The target is an archaeal nucleotidyl transferase of the AbiEii/AbiGii toxin family.

Target sequence: MNEEDVKKVLEIILKYLEHKEFTWRLEGSANLKIQGVDVSIRDLDITTNEEGIEIFRRVLKDYIVKDFFSEKIKGHSLVLDINGFEVEINYYGDRELNMFDKTEFFNWNNLRIPILPLKYAKFFYESIGRKEKVDLISRFLLVKNNS

Starting minibinder sequence: LSPAMRRFLRELRRDLVQERQMIKFERKFSPIDDAEEAPRGRGRSKAEAEAHDAALEVEEDALSDTLAQIREMLAQ

The two are predicted to dock like this:
Amino acid sequence: MNEEDVKKVLEIILKYLEHKEFTWRLEGSANLKIQGVDVSIRDLDITTNEEGIEIFRRVLKDYIVKDFFSEKIKGHSLVLDINGFEVEINYYGDRELNMFDKTEFFNWNNLRIPILPLKYAKFFYESIGRKEKVDLISRFLLVKNNS
Amino acid sequence: LSPAMRRFLRELRRDLVQERQMIKFERKFSPIDDAEEAPRGRGRSKAEAEAHDAALEVEEDALSDTLAQIREMLAQ
Repeated sequence: MNEEDVKKVLEIILKYLEHKEFTWRLEGSANLKIQGVDVSIRDLDITTNEEGIEIFRRVLKDYIVKDFFSEKIKGHSLVLDINGFEVEINYYGDRELNMFDKTEFFNWNNLRIPILPLKYAKFFYESIGRKEKVDLISRFLLVKNNS
Repeated sequence: LSPAMRRFLRELRRDLVQERQMIKFERKFSPIDDAEEAPRGRGRSKAEAEAHDAALEVEEDALSDTLAQIREMLAQ
């Protein structure tokens, strides 16, 4: 997905969520990319809570490819196809690593997007052992501080 | 594509998407599970966890490649 594709898909999602206030944010590579980290985006990842899964299911119903619950993690996954692009909406169960209280709004290409700040994204990837993501974030933060 | 083939490909996509999501969940949470079992002398070693994740990555990528082919066929 290039930047224009990301913007178009996010515009669609945000329009369906207009006037709804609930816990959700952009996650994964898209969360890193829009904050300036040099990563590729193949799909969009969204994380939310149990209430948010119900809201997304209702308002994006026509885009749903798969909707399933995982007994192992006590969580829910919605997989969408929006104009040929995959969007994943996940509730990972009730976990401290969700960090929903750390979500902030970020202005990007005239969109107001809930994101996880890079310092907390780094902590998350450290916690699940994703060294490559940790290194990418760390290098970006070092460059930014030395500019 | 015939209507019957389109229906088959859409049903296959739904099944493969779920299979890939289950692999993604395993990759995300197996490090937490291994850390929880380590004090009891259980769970994977670091080398075993890396090999397990590498095998799951291969499966995830293969499913993603297959899903891309299905998407291309459905676009015809």

All structures and binding changes described here are computed predictions for each variant, not measurements.

## Design 1: positions 22 and 31

The binder's first helix takes glutamate in place of Met22, which rests against the target's Phe68, and alanine in place of Pro31, which touches the target's Ile128. The pair is predicted to strengthen binding, and this design becomes the baseline.

Both contacts survive, and Glu22 adds a hydrogen bond to the target's Ser70. That bond may explain the gain, although alanine also suits a helix better than proline does.

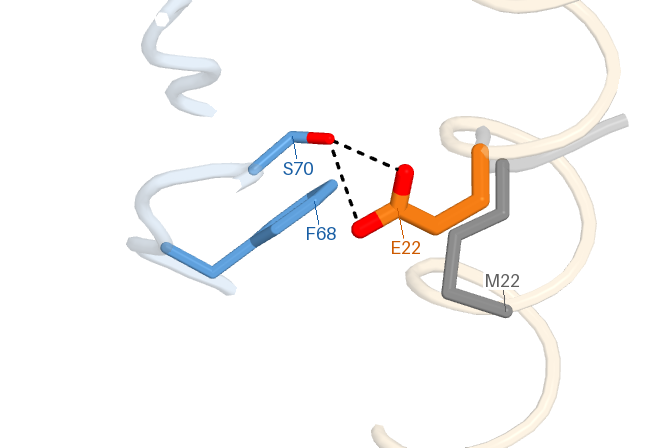
Glutamate in place of Met22 beside the target's Phe68 and Ser70, with the old side chain gray, the new one orange and target residues blue. These views use one predicted model apiece and draw its polar contacts as dashes; the text goes by what most predictions agree on, which may be fewer bonds.

## Design 2: positions 13, 14 and 52

This design has tyrosine in place of Arg13, glutamine in place of Arg14 and tyrosine in place of His52. Both arginines contact the target's Val65; Arg13 also pairs with its Asp81, while Arg14 lies near its Lys66. His52 has no steady target contact. Carrying these substitutions, the binder is predicted to bind better than the baseline, and all three are kept.

Tyr13 and Gln14 lie against Val65, Tyr52 stays off the interface, and the binder's Asp15 gains a salt bridge to Lys66. Removing positive charge near that lysine plausibly helps, but no substitution is tested alone.

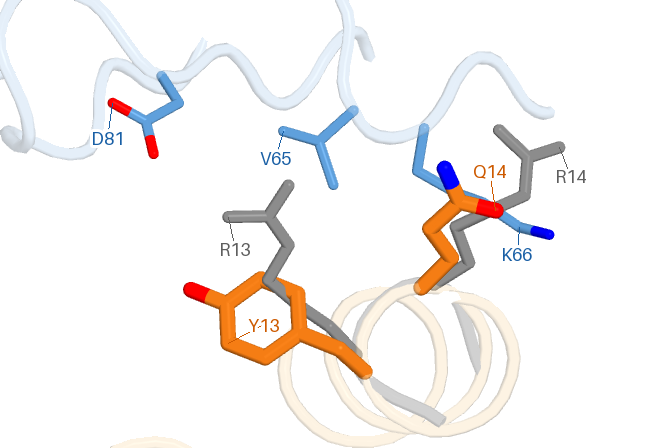
Glutamine in place of Arg14 and tyrosine in place of Arg13, near the target's Val65, Lys66 and Asp81.

## Design 3: positions 13, 14, 22 and 31

Arginine returns in place of both Tyr13 and Gln14, which touch the target's Val65. Methionine replaces Glu22, which meets the target's Phe68, Ser70 and Lys72, and proline replaces Ala31 beside its Ile128. The prediction classes this set as strongly affinity-reducing, so the baseline stands.

Arg13 regains its salt bridge to the target's Asp81, but the hydrogen bond to Ser70 disappears, as does the bridge from binder Asp15 to target Lys66. These losses may outweigh the recovered contacts.

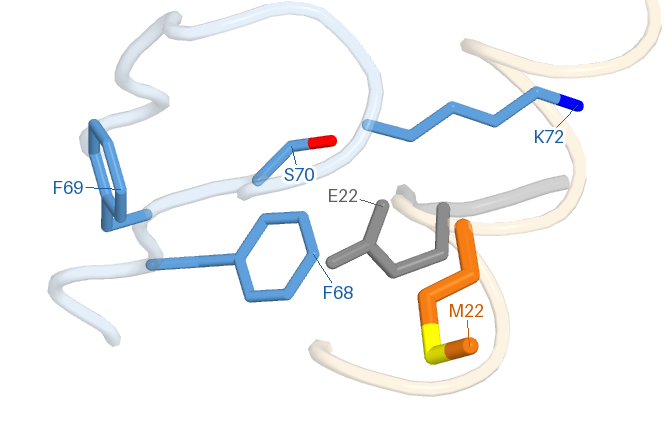
Methionine in place of Glu22, with the target's Phe68, Ser70 and Lys72.

## Design 4: positions 69 and 71

The binder's second helix takes leucine in place of Gln69, which has no steady target contact, and lysine in place of Arg71, which pairs with the target's Asp81. Their computed effect is to leave binding about as it was, and neither is adopted here.

Lys71 keeps the salt bridge and hydrogen-bonds to the backbone of the target's Gly84, while Leu69 finds no partner. Either positive side chain appears adequate at 71.

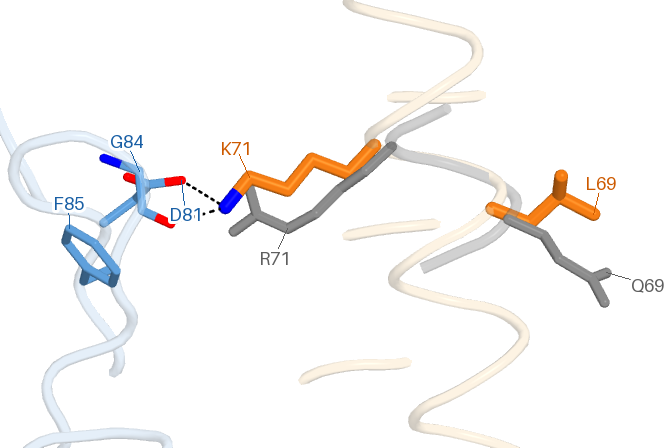
Lysine in place of Arg71 and leucine in place of Gln69, with the target's Asp81, Gly84 and Phe85.

## Design 5: positions 18 and 31

Glutamate goes in place of Gln18, which lies against the target's Lys66 and Phe68, and proline in place of Ala31, next to its Ile128. With these substitutions made, predicted binding falls steeply.

Glu18 forms a salt bridge with Lys66, but the binder's Asp15 loses its own, and its Gln21 lets go of the target's Glu88. The new acid may compete for the lysine and disturb neighboring contacts, though the proline could also contribute.

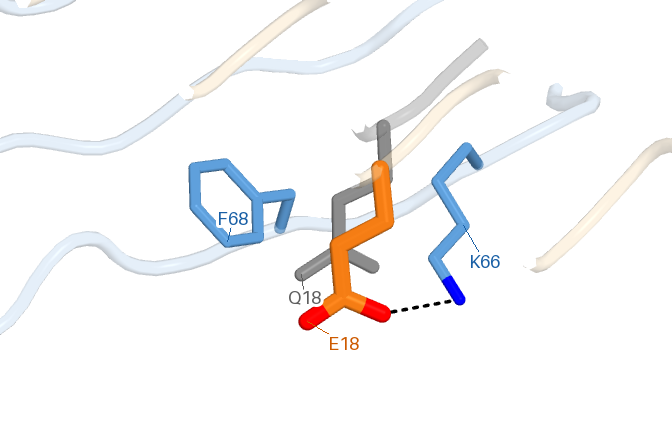
Glutamate in place of Gln18, beside the target's Lys66 and Phe68.

## Design 6: positions 18, 25 and 32

Glutamate in place of Gln18 now comes with arginine in place of Phe25 and leucine in place of Ile32. On the target, Gln18 touches Lys66 and Phe68; Phe25 nestles among Phe68, Ser70, Ile73, Ser77, Asn90 and Tyr92; and Ile32 meets Leu97 and Ile128. The combination is predicted to weaken binding greatly.

No reliable bound arrangement emerges, so new contacts cannot be read. Putting a charge into the largely uncharged pocket around Phe25 is one likely cost.

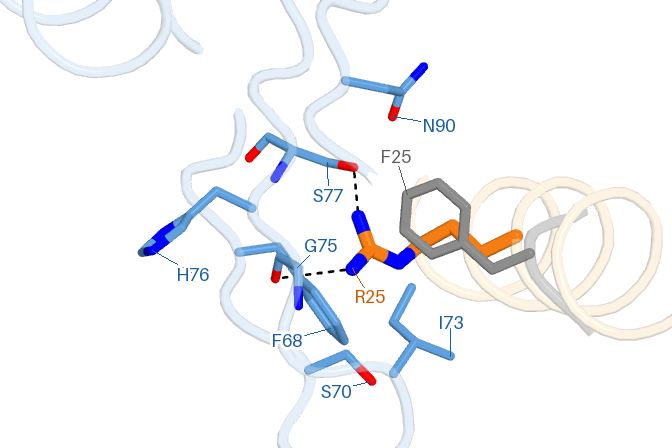
Arginine in place of Phe25, with target residues including Phe68, Ile73, Ser77 and Asn90.

## Design 7: positions 15, 20, 26 and 71

The binder takes glutamate in place of both Asp15 and Arg20, arginine in place of Glu26 and phenylalanine in place of Arg71. The old residues form salt bridges with the target's Lys66, Glu86, Lys72 and Asp81, respectively. So altered, the binder is expected to bind far worse than the baseline.

Its placement on the target is uncertain. The charge reversals at 20 and 26 would set like charges face to face, and phenylalanine cannot pair with Asp81, so lost charge complementarity is a reasonable inference.

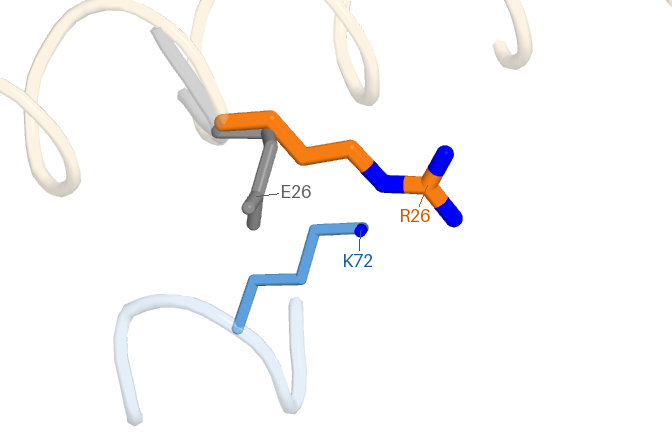
Arginine in place of Glu26 near the target's Lys72, with the variant laid onto the baseline's pose.

## Design 8: positions 14, 18, 20 and 22

Here tryptophan stands in place of Gln14, isoleucine in place of Gln18, methionine in place of Arg20 and leucine in place of Glu22. The outgoing residues' target partners include Val65, Lys66, Glu86 and Ser70, respectively. In the prediction, the set is sharply affinity-reducing.

The complex cannot be modelled with confidence. Hydrophobic side chains probably fail to compensate for the salt bridge to Glu86 and the hydrogen bond to Ser70.

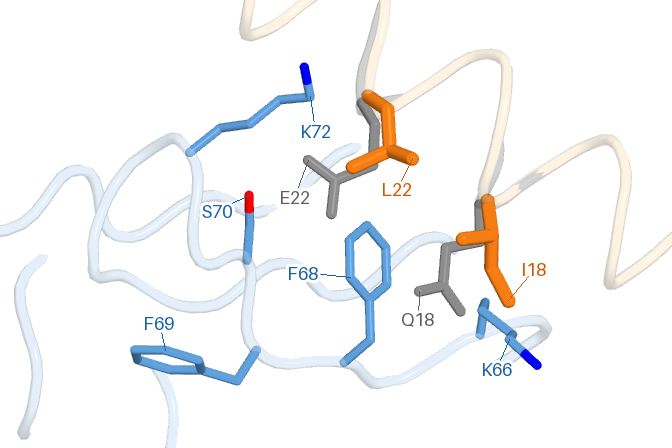
Leucine in place of Glu22 and isoleucine in place of Gln18, laid onto the baseline's pose beside the target's Lys66, Phe68, Ser70 and Lys72.

## Design 9: positions 14 and 31

This design has arginine in place of Gln14, which touches the target's Val65, and proline in place of Ala31, which touches its Ile128. What the pair does is leave predicted binding essentially unchanged, and the baseline stays.

Both contacts persist, although binder Glu36 loses a salt bridge to target Arg95. This tolerance points to Glu18 as the main liability in design 5, and to positions 13 or 22 in design 3.

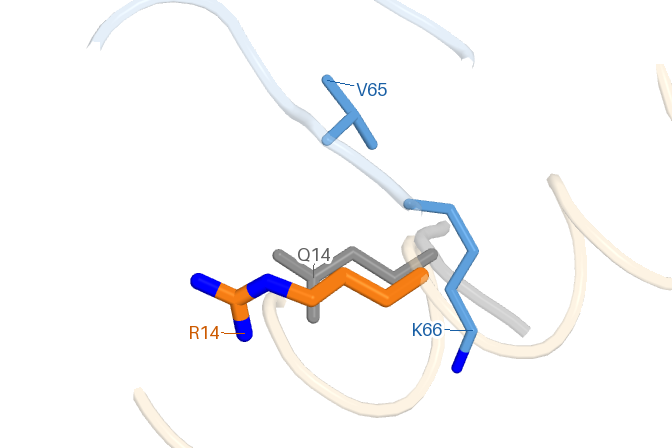
Arginine in place of Gln14, near the target's Val65 and Lys66.

## Design 10: positions 25 and 27

Methionine goes in place of Phe25, which fills the pocket lined by the target's Phe68, Ile73 and Tyr92, and leucine in place of Arg27, which sits near the target's like-charged Arg130. When both are made, modelled binding goes down.

Met25 stays in the pocket but misses the target's Ser70 and Asn90, and the binder's Glu22 loses its hydrogen bond. Leu27 only grazes Arg130. Any relief of repulsion seems too small to offset losing the aromatic ring.

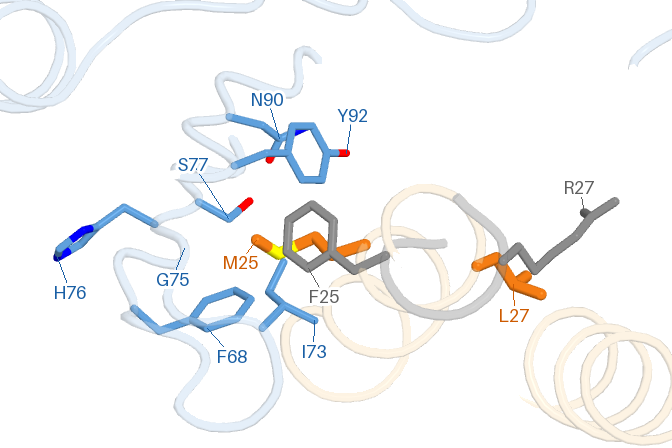
Methionine in place of Phe25 and leucine in place of Arg27, with the target's Phe68, Ile73, Asn90 and Tyr92.

## Design 11: positions 27 and 71

Leucine in place of Arg27, near the target's Arg130, is now paired with proline in place of Arg71, the partner of its Asp81. These substitutions are predicted to weaken binding severely.

Neither new residue holds a target contact, and the binder's Tyr13, Gln21 and Glu22 lose interactions too. Proline removes the salt bridge and may distort the second helix, unsettling the first.

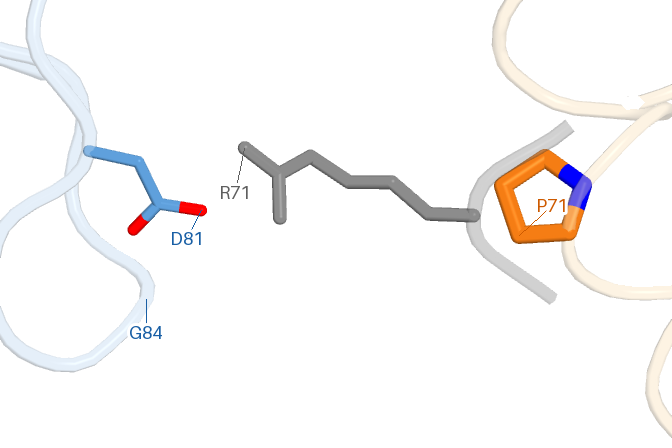
Proline in place of Arg71, with the target's Asp81 and Gly84.

## Design 12: positions 22, 24, 26 and 33

The binder takes aspartate in place of Glu22, arginine in place of Lys24, tyrosine in place of Glu26 and valine in place of Asp33. On the target, Glu22 bonds to Ser70; Lys24 pairs with Asp43, Glu86 and Glu88; Glu26 with Lys72; and Asp33 with Arg95. Carrying all four, the binder is predicted to bind much worse than the baseline.

Arg24 preserves its salt bridges, but Asp22 only brushes the target's Phe68, Tyr26 has no steady partner, and Val33 scarcely reaches Arg95. Shortening or removing the acids is the likelier cause.

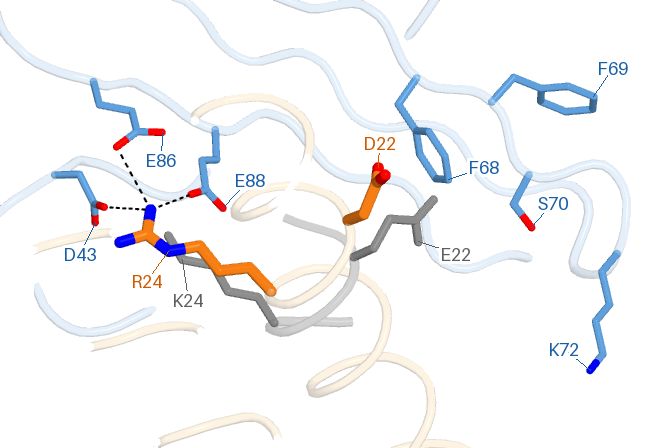
Arginine in place of Lys24 and aspartate in place of Glu22, with the target's Asp43, Phe68, Ser70, Glu86 and Glu88.

## Design 13: positions 13, 14 and 25

This design puts phenylalanine in place of Tyr13 and arginine in place of Gln14, both against the target's Val65, and leucine in place of the pocket-filling Phe25. The computed verdict is affinity-reducing.

The Val65 contacts hold, but Leu25 reaches only the target's Phe68 and Ile73, and the binder's Glu22 loses its hydrogen bond. The resemblance to design 10 suggests that an aliphatic side chain fills this pocket less well than a ring.

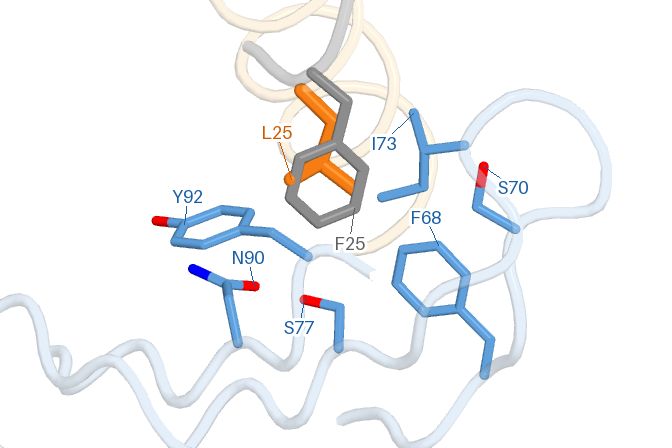
Leucine in place of Phe25, among the target's Phe68, Ser70, Ile73, Ser77, Asn90 and Tyr92.

## Design 14: positions 14, 22 and 29

Glutamate goes in place of Gln14, tryptophan in place of Glu22 and methionine in place of Phe29. On the target, Gln14 touches Val65, Glu22 bonds to Ser70, and Phe29 lies against Ile73, Tyr92 and Arg95. The net effect is a large reduction in predicted binding.

The binder shifts position. Glu14 leaves Val65, Trp22 touches only the target's Phe68, and Met29 trades Arg95 for the target's Gly75. The bulky tryptophan may drive the shift, but its effect is not isolated.

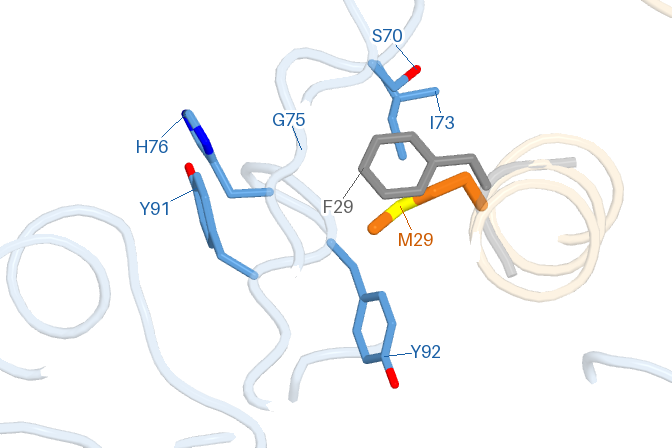
Methionine in place of Phe29 near the target's Ile73, Gly75 and Tyr92, with the old binder laid onto the new pose.

## Design 15: positions 20, 22, 24 and 71

The binder has tryptophan in place of Arg20, isoleucine in place of Glu22, leucine in place of Lys24 and glutamate in place of Arg71. Glu22 bonds to the target's Ser70, while the basic residues between them engage its Asp43, Asp81, Glu86 and Glu88. Once these substitutions are made, expected binding drops sharply.

No dependable pose is found. The target's acids would lose their positive partners, and Asp81 would face another acid, which probably accounts for much of the drop.

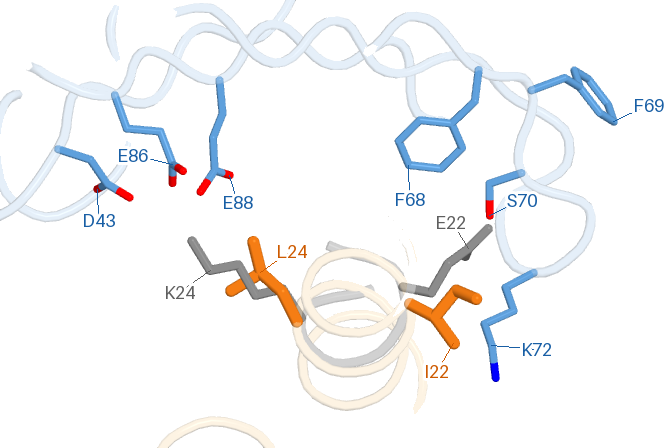
Isoleucine in place of Glu22 and leucine in place of Lys24, laid onto the baseline's pose near the target's Asp43, Ser70, Glu86 and Glu88.

## Design 16: positions 18 and 21

Isoleucine stands in place of Gln18, which touches the target's Lys66 and Phe68. Tryptophan stands in place of Gln21, which rests on the target's Phe68 and Val79 and hydrogen-bonds to its Glu88 and Asn90. The pair is predicted to weaken binding greatly.

Ile18 retains only Lys66, while Trp21 lies against Lys66, Phe68 and Val79 without those hydrogen bonds. The binder's Tyr13, Asp15 and Val17 also lose contacts, suggesting that the large ring displaces this stretch of helix.

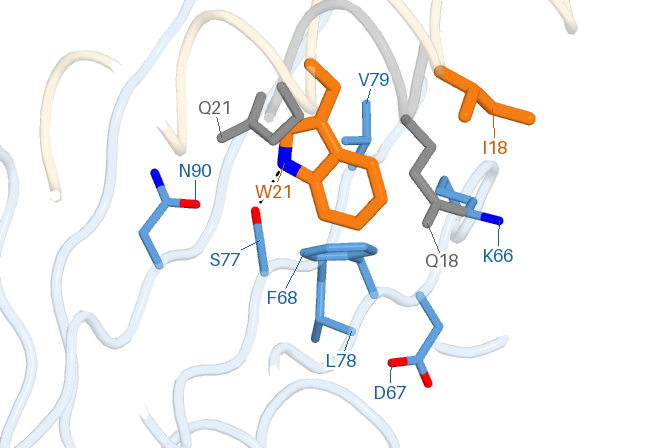
Tryptophan in place of Gln21 and isoleucine in place of Gln18, with the target's Lys66, Phe68, Val79 and Asn90.

## Design 17: positions 11, 23, 36 and 71

The binder takes glycine in place of Glu11, valine in place of Ile23, isoleucine in place of Glu36 and lysine in place of Arg71. Glu11 and Ile23 have no steady target contact; Glu36 pairs with the target's Arg95, and Arg71 with its Asp81. With this set, the binder is predicted to bind better than the baseline and replaces it.

Lys71 keeps the salt bridge and adds a hydrogen bond to the backbone of the target's Gly84. The other new residues make no steady contact, and binder Ala31 leaves target Ile128. Lys71 makes the same bond in design 4 without a gain, so the contacts do not explain this result.

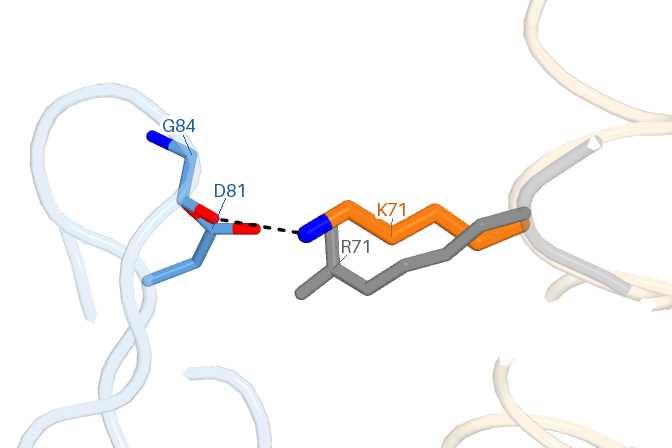
Lysine in place of Arg71, beside the target's Asp81 and Gly84.

## Design 18: positions 20 and 25

Leucine goes in place of Arg20, the partner of the target's Glu86, and tyrosine in place of Phe25, in the pocket beside its Phe68. The prediction marks this pair as strongly affinity-reducing.

Leu20 hardly reaches Glu86. Tyr25 hydrogen-bonds to the target's Ser77 and Asn90 but loses its Phe68 and Ser70 contacts. The missing salt bridge, a ring repositioned by its hydroxyl, or both could be responsible.

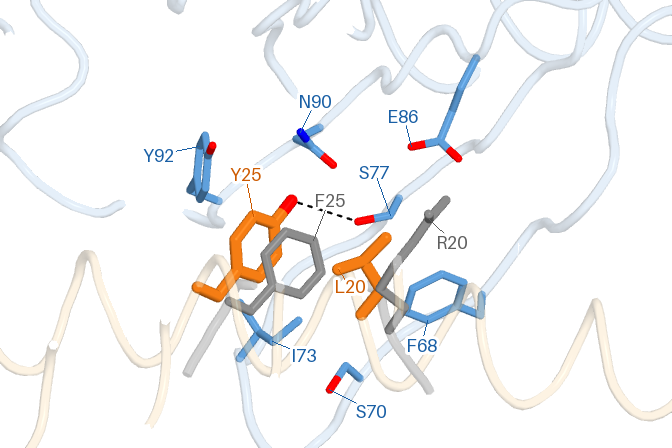
Tyrosine in place of Phe25 and leucine in place of Arg20, with the target's Phe68, Ser77, Glu86 and Asn90.

## What the predictions favor

Design 17 is the best overall, with far better predicted binding than the starting binder. It carries Glu22 and Ala31 from design 1; Tyr13, Gln14 and Tyr52 from design 2; and its own Gly11, Val23, Ile36 and Lys71.

Final sequence: LSPAMRRFLRGLYQDLVQERQEVKFERKFSAIDDAIEAPRGRGRSKAEAEAYDAALEVEEDALSDTLAQIKEMLAQ

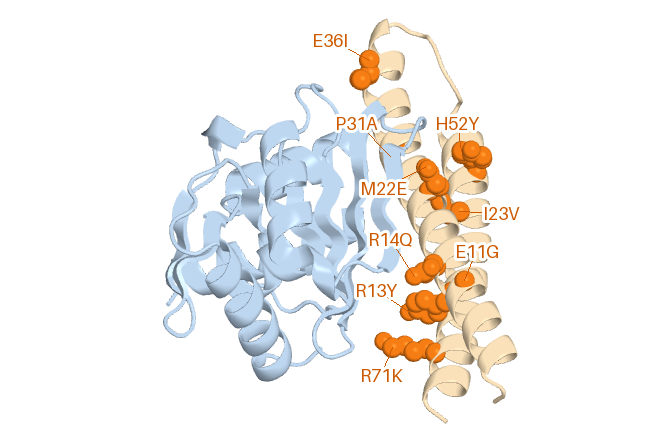
The whole final complex, with the target pale blue, the binder pale orange and side chains that differ from the start as orange spheres.

The predictions favor a helix laid across the target's strands, with phenylalanine at binder position 25 among the target's Phe68, Ile73 and Tyr92. The binder's Phe29 and Lys28 extend this packing, while Tyr13 and Val17 cover the target's Val65 and Val79. Between these patches, polar side chains are favored: glutamine at 18, glutamine at 21 for the target's Glu88 and Asn90, and glutamate at 22 for its Ser70.

Around that core, the best modelled binder matches the target's charges. Positive residues at 20, 24 and 71 face the target's Asp43, Asp81, Glu86 and Glu88, while acids at 15, 26 and 33 meet its Lys66, Lys72 and Arg95. Positions 14 and 31 tolerate some variation, and 71 accepts lysine or arginine.

The predictions disfavor designs that replace Phe25, put an acid at 18, shorten Glu22, make positions 18 or 20 to 22 hydrophobic, or remove the positive charge at 71. Because every design changes several residues at once, each of these preferences remains an inference.